# Reshaping a minibinder against a DUF4440 domain protein

The target is a DUF4440 domain-containing protein from Verrucomicrobiota.

Target sequence: MKPLLLAGLISFVASPFALSQTPSSTDNKTAEQEVRAVIEQYRTALMKRDTAALERIWADDYTFINASGTVLTKAERLANAKSGATNLGTIESDPNMKIRVYGGDVAIAISRVTIKGQYSGKATSGQFQSSIVFAKTPSGWQLVCNQITPVALP

Starting binder: DEEVEELIKEFDDLIKNAEKYIKNNPDNNPAAKELLKAAKEARKEAKKDPKSAKEALEKLTYMAFLIMP

Predicted structure:
């Protein structure tokens, strides 16, 4: 009777490929910087209602889920910007925005967005927790999905 | 008076923006239709009860930021 039970250790041996496949911090850092630049372009385009920039920044199948749970298409959001139905005054950047990059070609940004506007001189503001999914295409990074959730003001 | 006229103007601006949104989103606008209805009803009461109408306008303007960004 000889107990030769060594097969269990083979299952946990780390391969050289797994170690070599650890994402480089430089590659993720470059992708994060590119995504931060797109987010700034997006923020500016929303405030200016720059539909030409939004056409480039939004993927063809872009989906937006607004704070009431309504799902909007790229075409619907563009129409709202063109008509002035969506007229955002100031969109504040979030200095604490978190960006995660996956495989060099997908990114998720989590941020707190403060929007300030006016109706006939009366200031109004809202805060939202935002999640944005990005995909890298041959023409650059695009937004593919964005959802906002309202947050109470302090 | 001038305060009531300003409230009515603010309601009219909100109503106009909600109507634009509904036109642009014909199959996807139930929250905007509720906002529009509430804004029109509160506007009717602005002369009679300007304090209550002002409170309604503040709430409806915030709801517009939830619905129409």
């Amino acid at each position: 009777m000889k107990p030769l039970l060594l097969a269990g250790l083979i299952s946990f041996v780390a391969s050289p490929f797994a170690l070599s496949q650890t994402p480089s911090s430089t590659d993720n850092k470059t992708a994060e910087q590119e995504v931060r630049a797109v987010i700034e372009q997006y923020r500016t385009a929303l405030m200016k209602r720059d539909t030409a920039a939004l056409e480039r920044i939004w993927a063809d199948d872009y989906t937006f889920i607004n704070a009431s749970g309504t799902v909007l298409t790229k075409a619907e959001r563009l129409a709202n910007a063109k008509s002035g139905a969506t007229n955002l005054g100031t969109i504040e950047s979030d200095p604490n925005m978190k960006i995660r990059v996956y495989g060099g070609d997908v990114a998720i940004a989590i941020s707190r967005v403060t929007i300030k506007g006016q109706y006939s001189g009366k200031a109004t503001s809202g805060q939202f927790q935002s999640s944005i999914v990005f995909a890298k295409t041959p023409s650059g990074w695009q937004l593919v999905c964005n959802q906002i959730t309202p947050v109470a003001l302090p | 008076d001038e305060e009531v006229e300003e409230l009515i103007k603010e309601f009219d601006d909100l109503i106009k923006n909600a109507e634009k949104y509904i036109k642009n989103n014909p199959d996807n606008n139930p929250a905007a239709k509720e906002l529009l209805k509430a804004a029109k009803e509160a506007r009717k009461e602005a002369k009679k009860d300007p304090k209550s109408a002002k409170e309604a306008l503040e709430k409806l303007t915030y709801m517009a930021f939830l619905i129409m960004p």

The 69-residue binder starts with helix 1 alongside target Ala85 and Ser120, and the following loop at target Glu76 and Asn80. Helix 3 lies across the target's strands, where binder Phe65 meets Gly117 and Thr124, and binder Leu66 meets Phe128 and Pro150.

All structures here, and all verdicts on whether binding strengthens, weakens or holds, come from computation rather than measurement. Each variant alters the binder's working design, which changes only where stated.

## Variant 1: p.Asn25Phe+p.Asn28Ile+p.Ile67Ser

How do two hydrophobic loop replacements and a serine fare?

Prediction: Predicted affinity is about unchanged. Phe25 and Ile28 rest against target Glu76 but cannot keep the asparagines' hydrogen bonds to target Val71, Glu76 and Asn80. Ser67 preserves the backbone bond to target Asn66. New contacts may offset the losses.

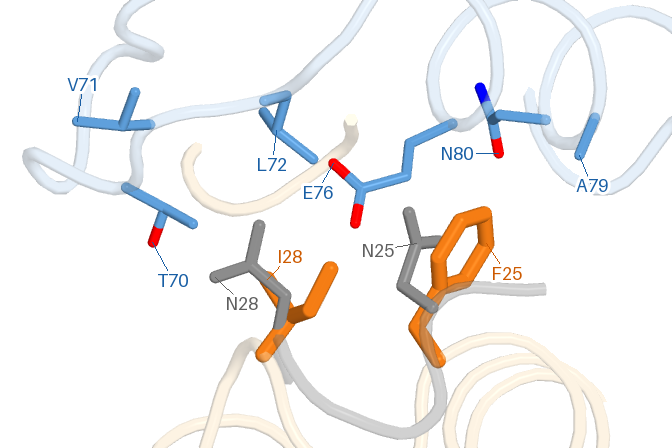
Replacements p.Asn25Phe+p.Asn28Ile near target Glu76, Ala79 and Asn80, with old side chains gray, new ones orange and target residues blue. In every panel, a dashed line is a polar contact in that particular model; the text follows the consensus of the predictions, so the two can differ.

## Variant 2: p.Asn28Gln+p.Glu58Tyr+p.Phe65Arg

What follows from changing the loop and helix 3 together?

Prediction: The modelled interface deteriorates, and the binder cannot be placed reliably. Tyr58 cannot reproduce glutamate's salt bridge to target Lys122, and Arg65 puts charge where a ring met the target's strands. Either could contribute, as could the longer Gln28.

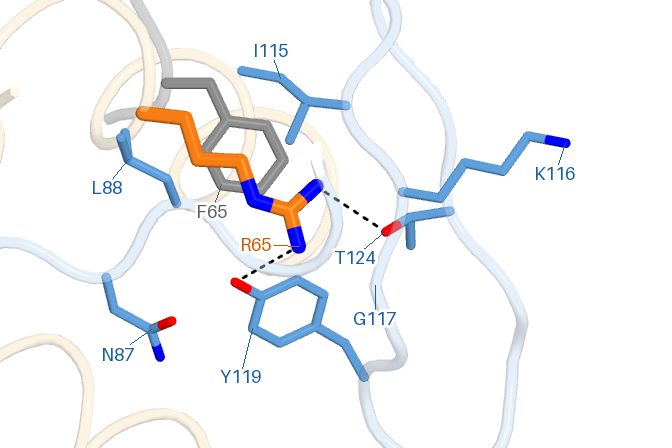
Replacement p.Phe65Arg near target Leu88, Ile115 and Tyr119.

## Variant 3: p.Glu10Lys+p.Asn24Trp+p.Leu66Glu

Does this mix of charge and bulk suit the target?

Prediction: The combination is computed to be unfavorable, with an uncertain binding position. Lys10 may repel target Lys122, Trp24 replaces a hydrogen-bond partner of target Ala79 and Ser83, and Glu66 brings charge to a nonpolar patch.

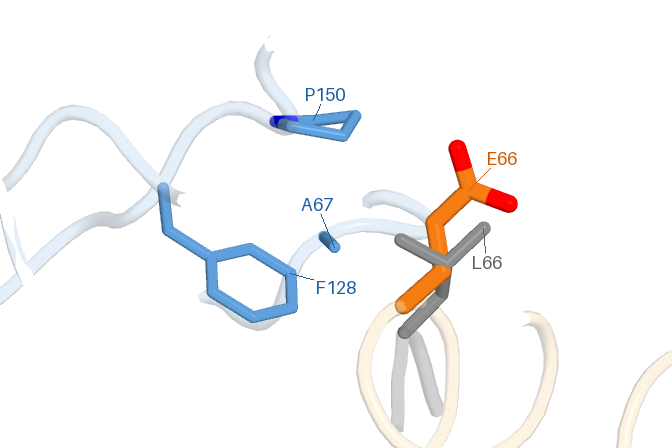
Replacement p.Leu66Glu beside target Ala67, Phe128 and Pro150.

## Variant 4: p.Glu58Ile+p.Ala64Glu+p.Leu66Asp

What if helix 3's acidic groups are redistributed?

Prediction: Predicted affinity falls, and no dependable arrangement emerges. Ile58 cannot pair with target Lys122, while the new acids replace nonpolar residues near target Tyr119 and Phe128, where shedding water could be costly.

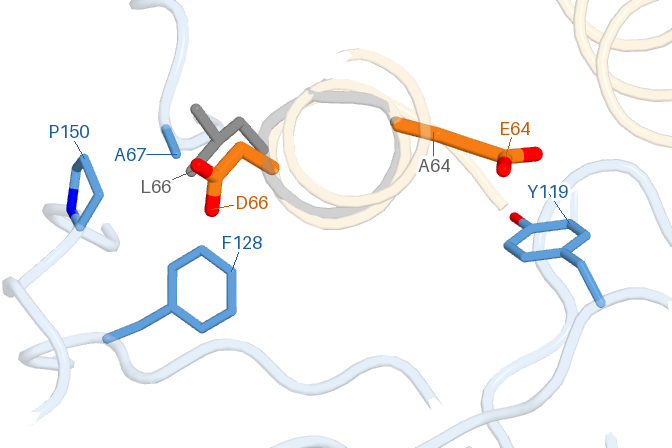
Replacements p.Leu66Asp+p.Ala64Glu near target Tyr119 and Phe128, with the variant laid onto the earlier design's pose.

## Variant 5: p.Glu6Gly+p.Phe65Lys+p.Leu66Arg

How does positive charge fare on helix 3?

Prediction: Predicted affinity decreases, leaving the docking unresolved. Glu6 only grazed target Ser120, so losing the hydrophobic pair that covered the target's strands seems the likelier cause, although glycine can also loosen a helix.

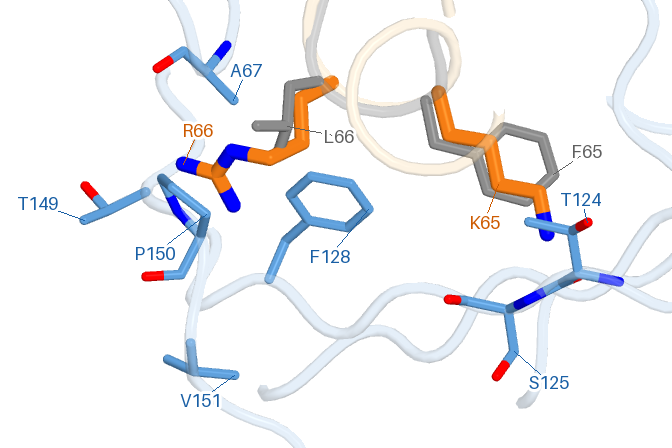
Replacements p.Leu66Arg+p.Phe65Lys near target Thr124, Phe128 and Pro150, with the variant overlaid on the earlier design's pose.

## Variant 6: p.Pro69Gln

What does a glutamine at the binder's tip do?

Prediction: The modelled interface improves greatly, and this becomes the working design. Pro69's backbone bonded to target Arg77; Gln69 instead lies against target Phe128, which binder Phe65 now also reaches. Removing proline's rigid ring may let the tail settle better.

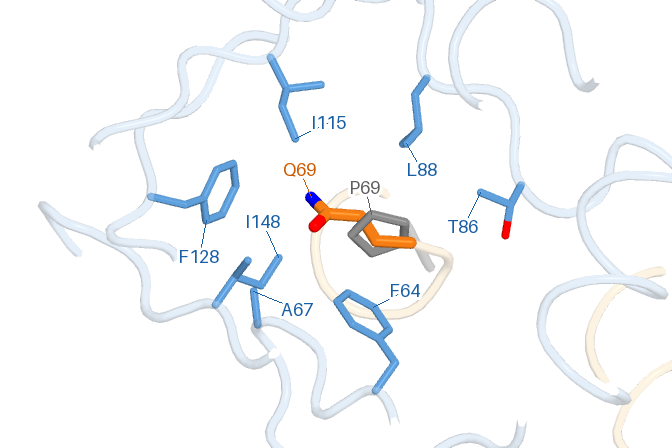
Replacement p.Pro69Gln among target Phe64, Leu88 and Phe128.

## Variant 7: p.Glu10Gln+p.Asn25Ser+p.Met68Gln

What comes of three neutral, polar replacements?

Prediction: Predicted affinity falls steeply. Ser25 bonds to target Glu76 instead of Asn80, and binder Asn28 loses its Glu76 bond. Gln68 trades the backbone bond to target Thr86 for contacts with Ala85 and Tyr119, while position 10 stays peripheral. These exchanges do not clearly explain so large a drop.

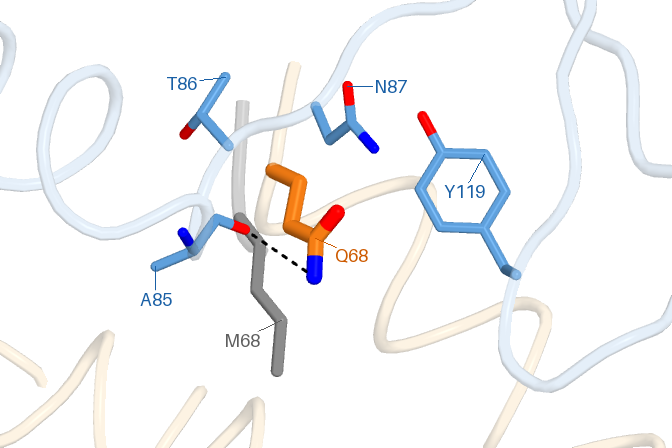
Replacement p.Met68Gln near target Ala85, Thr86 and Tyr119.

## Variant 8: p.Asn17Asp+p.Asn25His+p.Met68Ala

How do an acid, a histidine and a smaller tail residue combine?

Prediction: Predicted affinity rises, and all three enter the working design. Asn17 only brushed target Ser120; Asp17 hydrogen-bonds to it and contacts target Ala85 and Tyr119. His25 keeps the bond to target Asn80 and adds one to Glu76's backbone. Ala68 holds target Thr86 through its backbone and gains Asn80 and Tyr119, perhaps because it can sit closer. No single replacement can be credited.

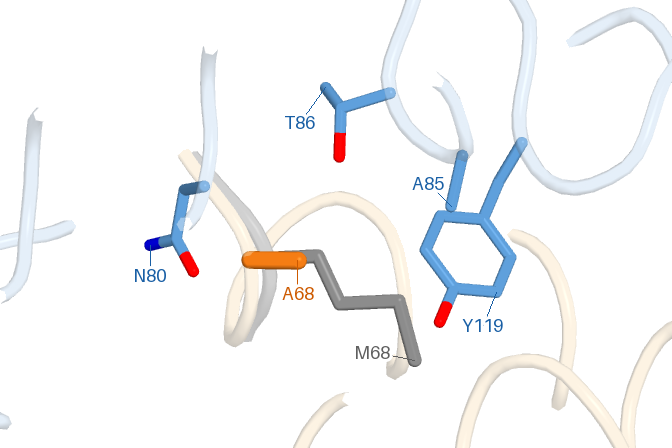
Replacement p.Met68Ala near target Asn80, Thr86 and Tyr119.

## Variant 9: p.Leu57Asn+p.Thr61Val+p.Leu66Glu

What happens when polarity is rearranged along helix 3?

Prediction: The modelled interface deteriorates sharply. Asn57 swaps nonpolar contact with target Lys122 for a hydrogen bond, and Val61 still touches that lysine. Glu66 stays against target Ala67 and Phe128 but loses the backbone bond to target Asn66. An acid on this nonpolar surface is a plausible culprit.

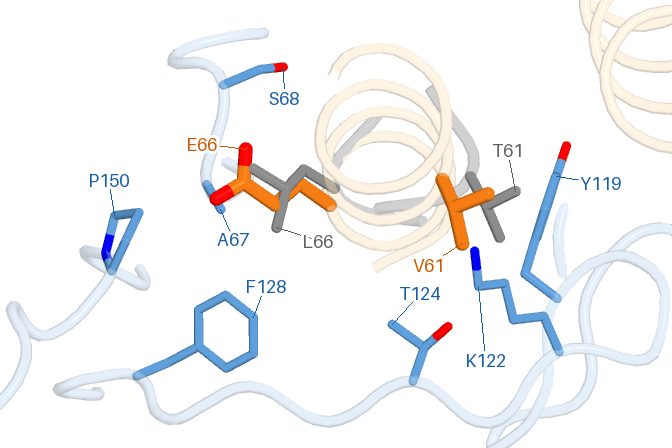
Replacements p.Leu66Glu+p.Thr61Val near target Ala67, Lys122 and Phe128.

## Variant 10: p.Leu14Phe

Does an aromatic ring on helix 1 matter?

Prediction: Predicted affinity holds roughly steady. Phe14 leans on target Tyr119 as leucine did, suggesting that either hydrophobic shape serves. Leucine stays.

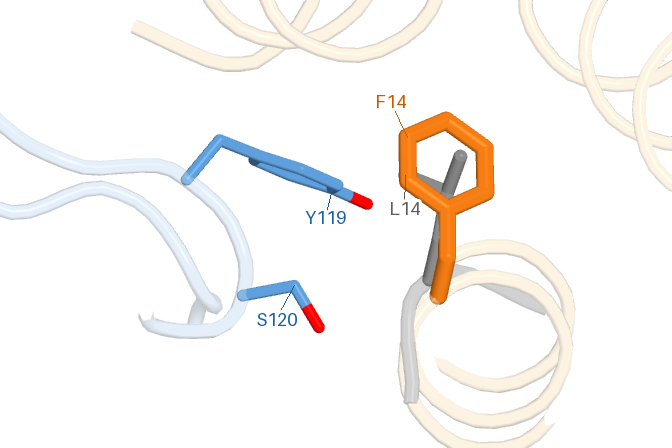
Replacement p.Leu14Phe beside target Tyr119 and Ser120.

## Variant 11: p.Glu2Lys+p.Glu41Lys+p.Thr61Ile

What do two charge reversals and an isoleucine bring?

Prediction: The set is computed to be strongly unfavorable. Positions 2 and 41 make no lasting target contact, and Ile61 keeps threonine's contact with target Lys122. Yet binder His25 loses its bonds to target Glu76 and Asn80. Added bulk or altered charge may shift the binder; the contacts cannot say which.

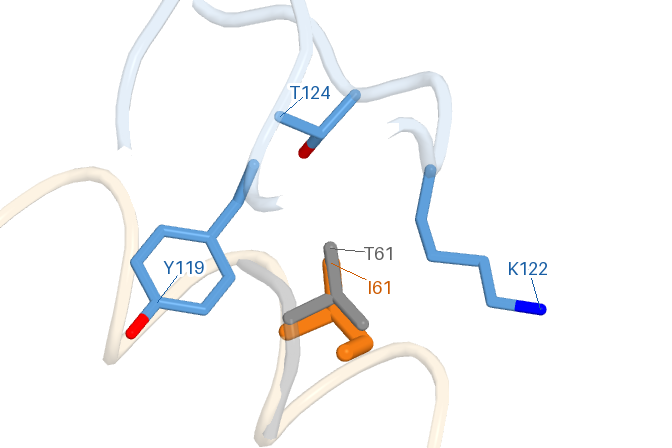
Replacement p.Thr61Ile near target Tyr119, Lys122 and Thr124.

## Variant 12: p.Asp17Ser+p.His25Asn+p.Ala68Met

What if two original residues return alongside a serine?

Prediction: Predicted affinity decreases. Ser17 gives up aspartate's contacts, Asn25 retains only the bond to target Asn80, and Met68 only the backbone bond to target Thr86. This supports the earlier trio without separating its members.

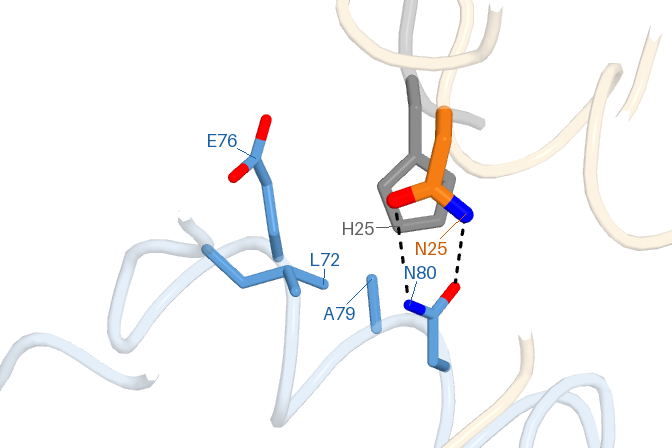
Replacement p.His25Asn near target Glu76 and Asn80.

## Variant 13: p.Tyr62Arg+p.Ala64Ile+p.Gln69Asn

How does the binder's far end take these changes?

Prediction: Predicted affinity falls substantially, with no trustworthy placement. Ile64 may crowd target Tyr119, where alanine fitted. Arg62 adds charge by the target's strands, and the shorter Asn69 may miss glutamine's light contacts around target Leu88 and Phe128.

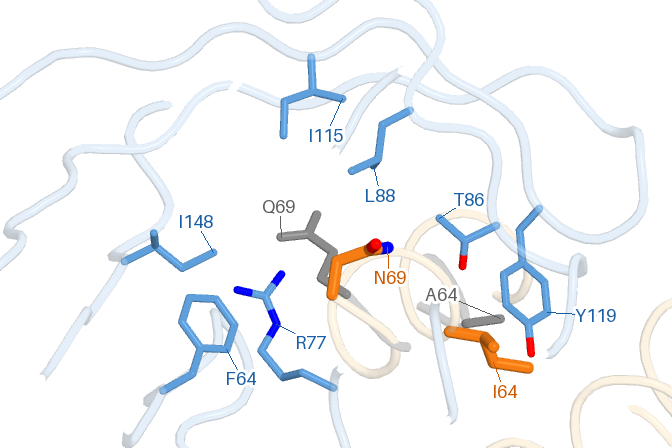
Replacements p.Gln69Asn+p.Ala64Ile near target Arg77, Leu88 and Tyr119.

## Variant 14: p.Phe65Gly+p.Leu66Ala+p.Gln69Phe

What if hydrophobic bulk moves from helix 3 to the tip?

Prediction: The modelled interface deteriorates severely, and the binder's position becomes doubtful. Gly65 removes the ring spanning target Leu88, Ile115 and Gly117, while Ala66 offers target Phe128 less surface. Phe69 apparently cannot compensate and may itself fit poorly.

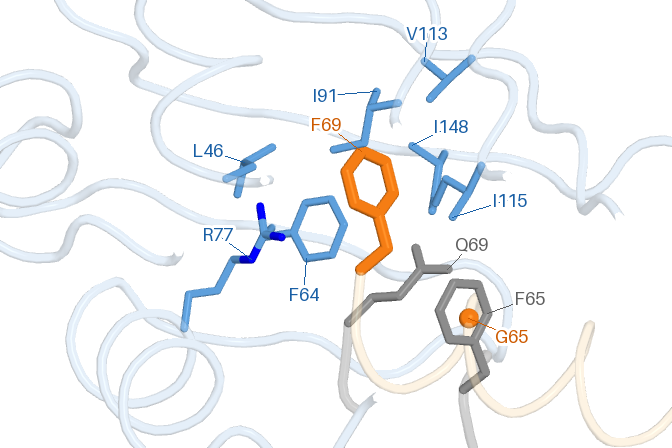
Replacements p.Gln69Phe+p.Phe65Gly with target Phe64, Arg77 and Ile115.

## Variant 15: p.Phe65Tyr

What difference does one hydroxyl make?

Prediction: Predicted affinity decreases drastically, and no convincing complex forms. Phe65 nestles among target Thr86, Leu88, Ile115, Gly117 and Thr124. This lone replacement suggests that the site lacks room or a bonding partner for a polar tip.

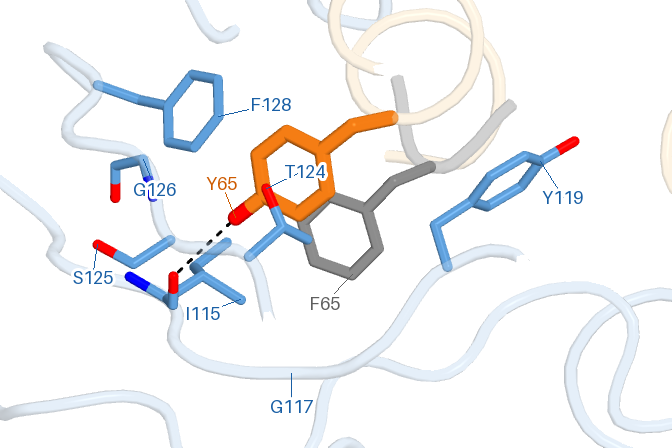
Replacement p.Phe65Tyr near target Ile115, Gly117 and Thr124.

## Variant 16: p.Leu14Lys

How does a lysine on helix 1 fare?

Prediction: It is computed to be highly unfavorable, with no reliable docking. Leucine and phenylalanine both covered target Tyr119, so charge probably disrupts that contact or the binder's own packing.

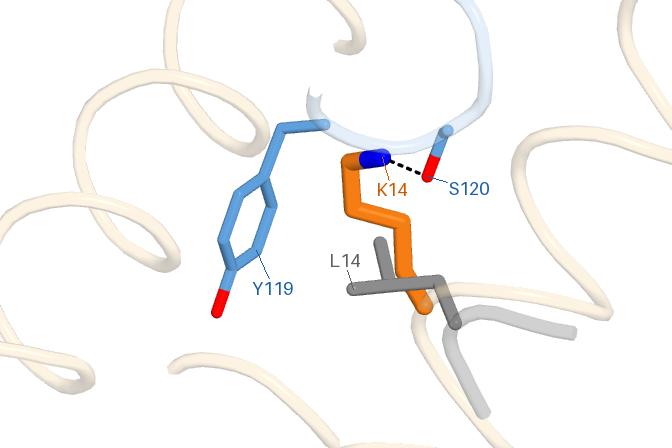
Replacement p.Leu14Lys beside target Tyr119 and Ser120.

## Variant 17: p.Ala31Asp+p.Ala38Leu+p.Glu58Asp

What follows from altering helices 2 and 3 together?

Prediction: Predicted affinity increases, and the working design takes all three. Asp31 hydrogen-bonds to target Ser68 and Thr70, hydroxyl-bearing residues that alanine did not engage. Asp58 forms a salt bridge with target Lys122, which Glu58 was by now only skimming, although binder Glu10 loses its own. Leu38 stays off the interface. Their separate contributions are unknown.

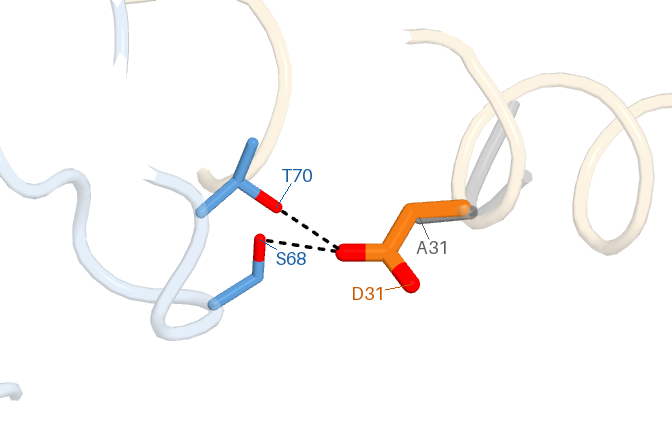
Replacement p.Ala31Asp beside target Ser68 and Thr70.

## Variant 18: p.Leu14Asn+p.His25Gly+p.Ala68Asn

What results from two asparagines and a loop glycine?

Prediction: Predicted affinity falls sharply, and the binding arrangement is uncertain. Asn14 and Asn68 replace nonpolar neighbors of target Tyr119, while Gly25 removes the side chain that engaged target Glu76 and Asn80. Any of these could matter.

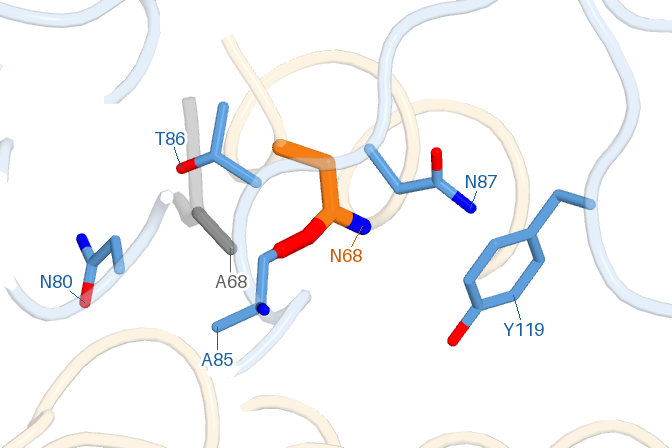
Replacement p.Ala68Asn near target Asn80, Thr86 and Tyr119.

## Variant 19: p.Leu14Tyr+p.Tyr62Asn+p.Ala68Glu

How do a tyrosine, an amide and an acid work together?

Prediction: The modelled interface is about as good as before, so the working design stands. Tyr14 maintains contact with target Tyr119, and Glu68 adds a hydrogen bond to it. Asn62 exchanges contact with target Pro154 for bonds to Thr124 and Ser125's backbone. Losses elsewhere, including binder Leu66's contact with target Ala67, may cancel these gains.

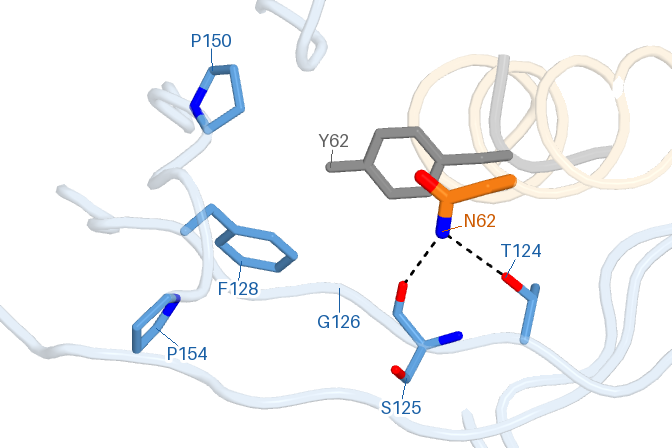
Replacement p.Tyr62Asn near target Thr124, Ser125 and Pro154.

## The final design

Variant 17 is the best overall, with a confidently modelled interface and much higher predicted affinity than the start. It carries p.Asn17Asp+p.Asn25His+p.Ala31Asp+p.Ala38Leu+p.Glu58Asp+p.Met68Ala+p.Pro69Gln.

Final binder: DEEVEELIKEFDDLIKDAEKYIKNHPDNNPDAKELLKLAKEARKEAKKDPKSAKEALDKLTYMAFLIAQ

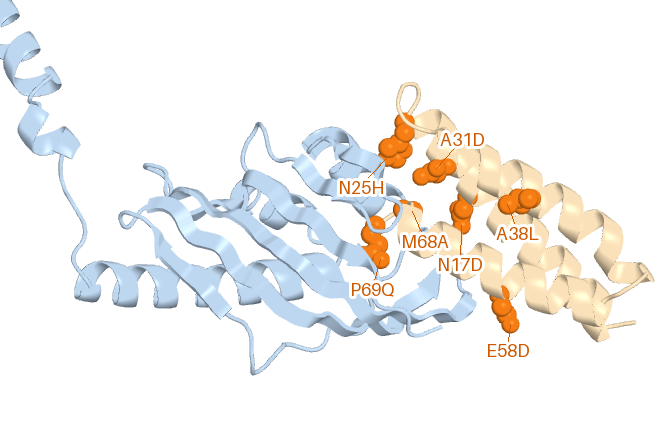
The whole final complex, with the target pale blue, the binder pale orange and side chains that differ from the start as orange spheres.

## What this target wants

The predictions favor a hydrophobic center: binder Phe65 against target Leu88, Ile115 and Phe128, and leucine or an aromatic residue at binder position 14 against target Tyr119. They also favor glutamine over proline at the tip, where in the final design it touches target Leu88 and bonds through its backbone to target Arg77.

Around this center, combined replacements support polar partners: Asp17 for target Ser120, His25 and Asn28 for target Glu76 and its neighbors, Asp31 for target Ser68 and Thr70, and Asp58 for target Lys122. Alanine suits binder position 68, though positions 62 and 68 allow some variation.

The clearest things to avoid are tyrosine at 65 and lysine at 14. The predictions also favor keeping Thr61, a small Ala64 and a hydrophobic Leu66, although each of these was changed only alongside other residues.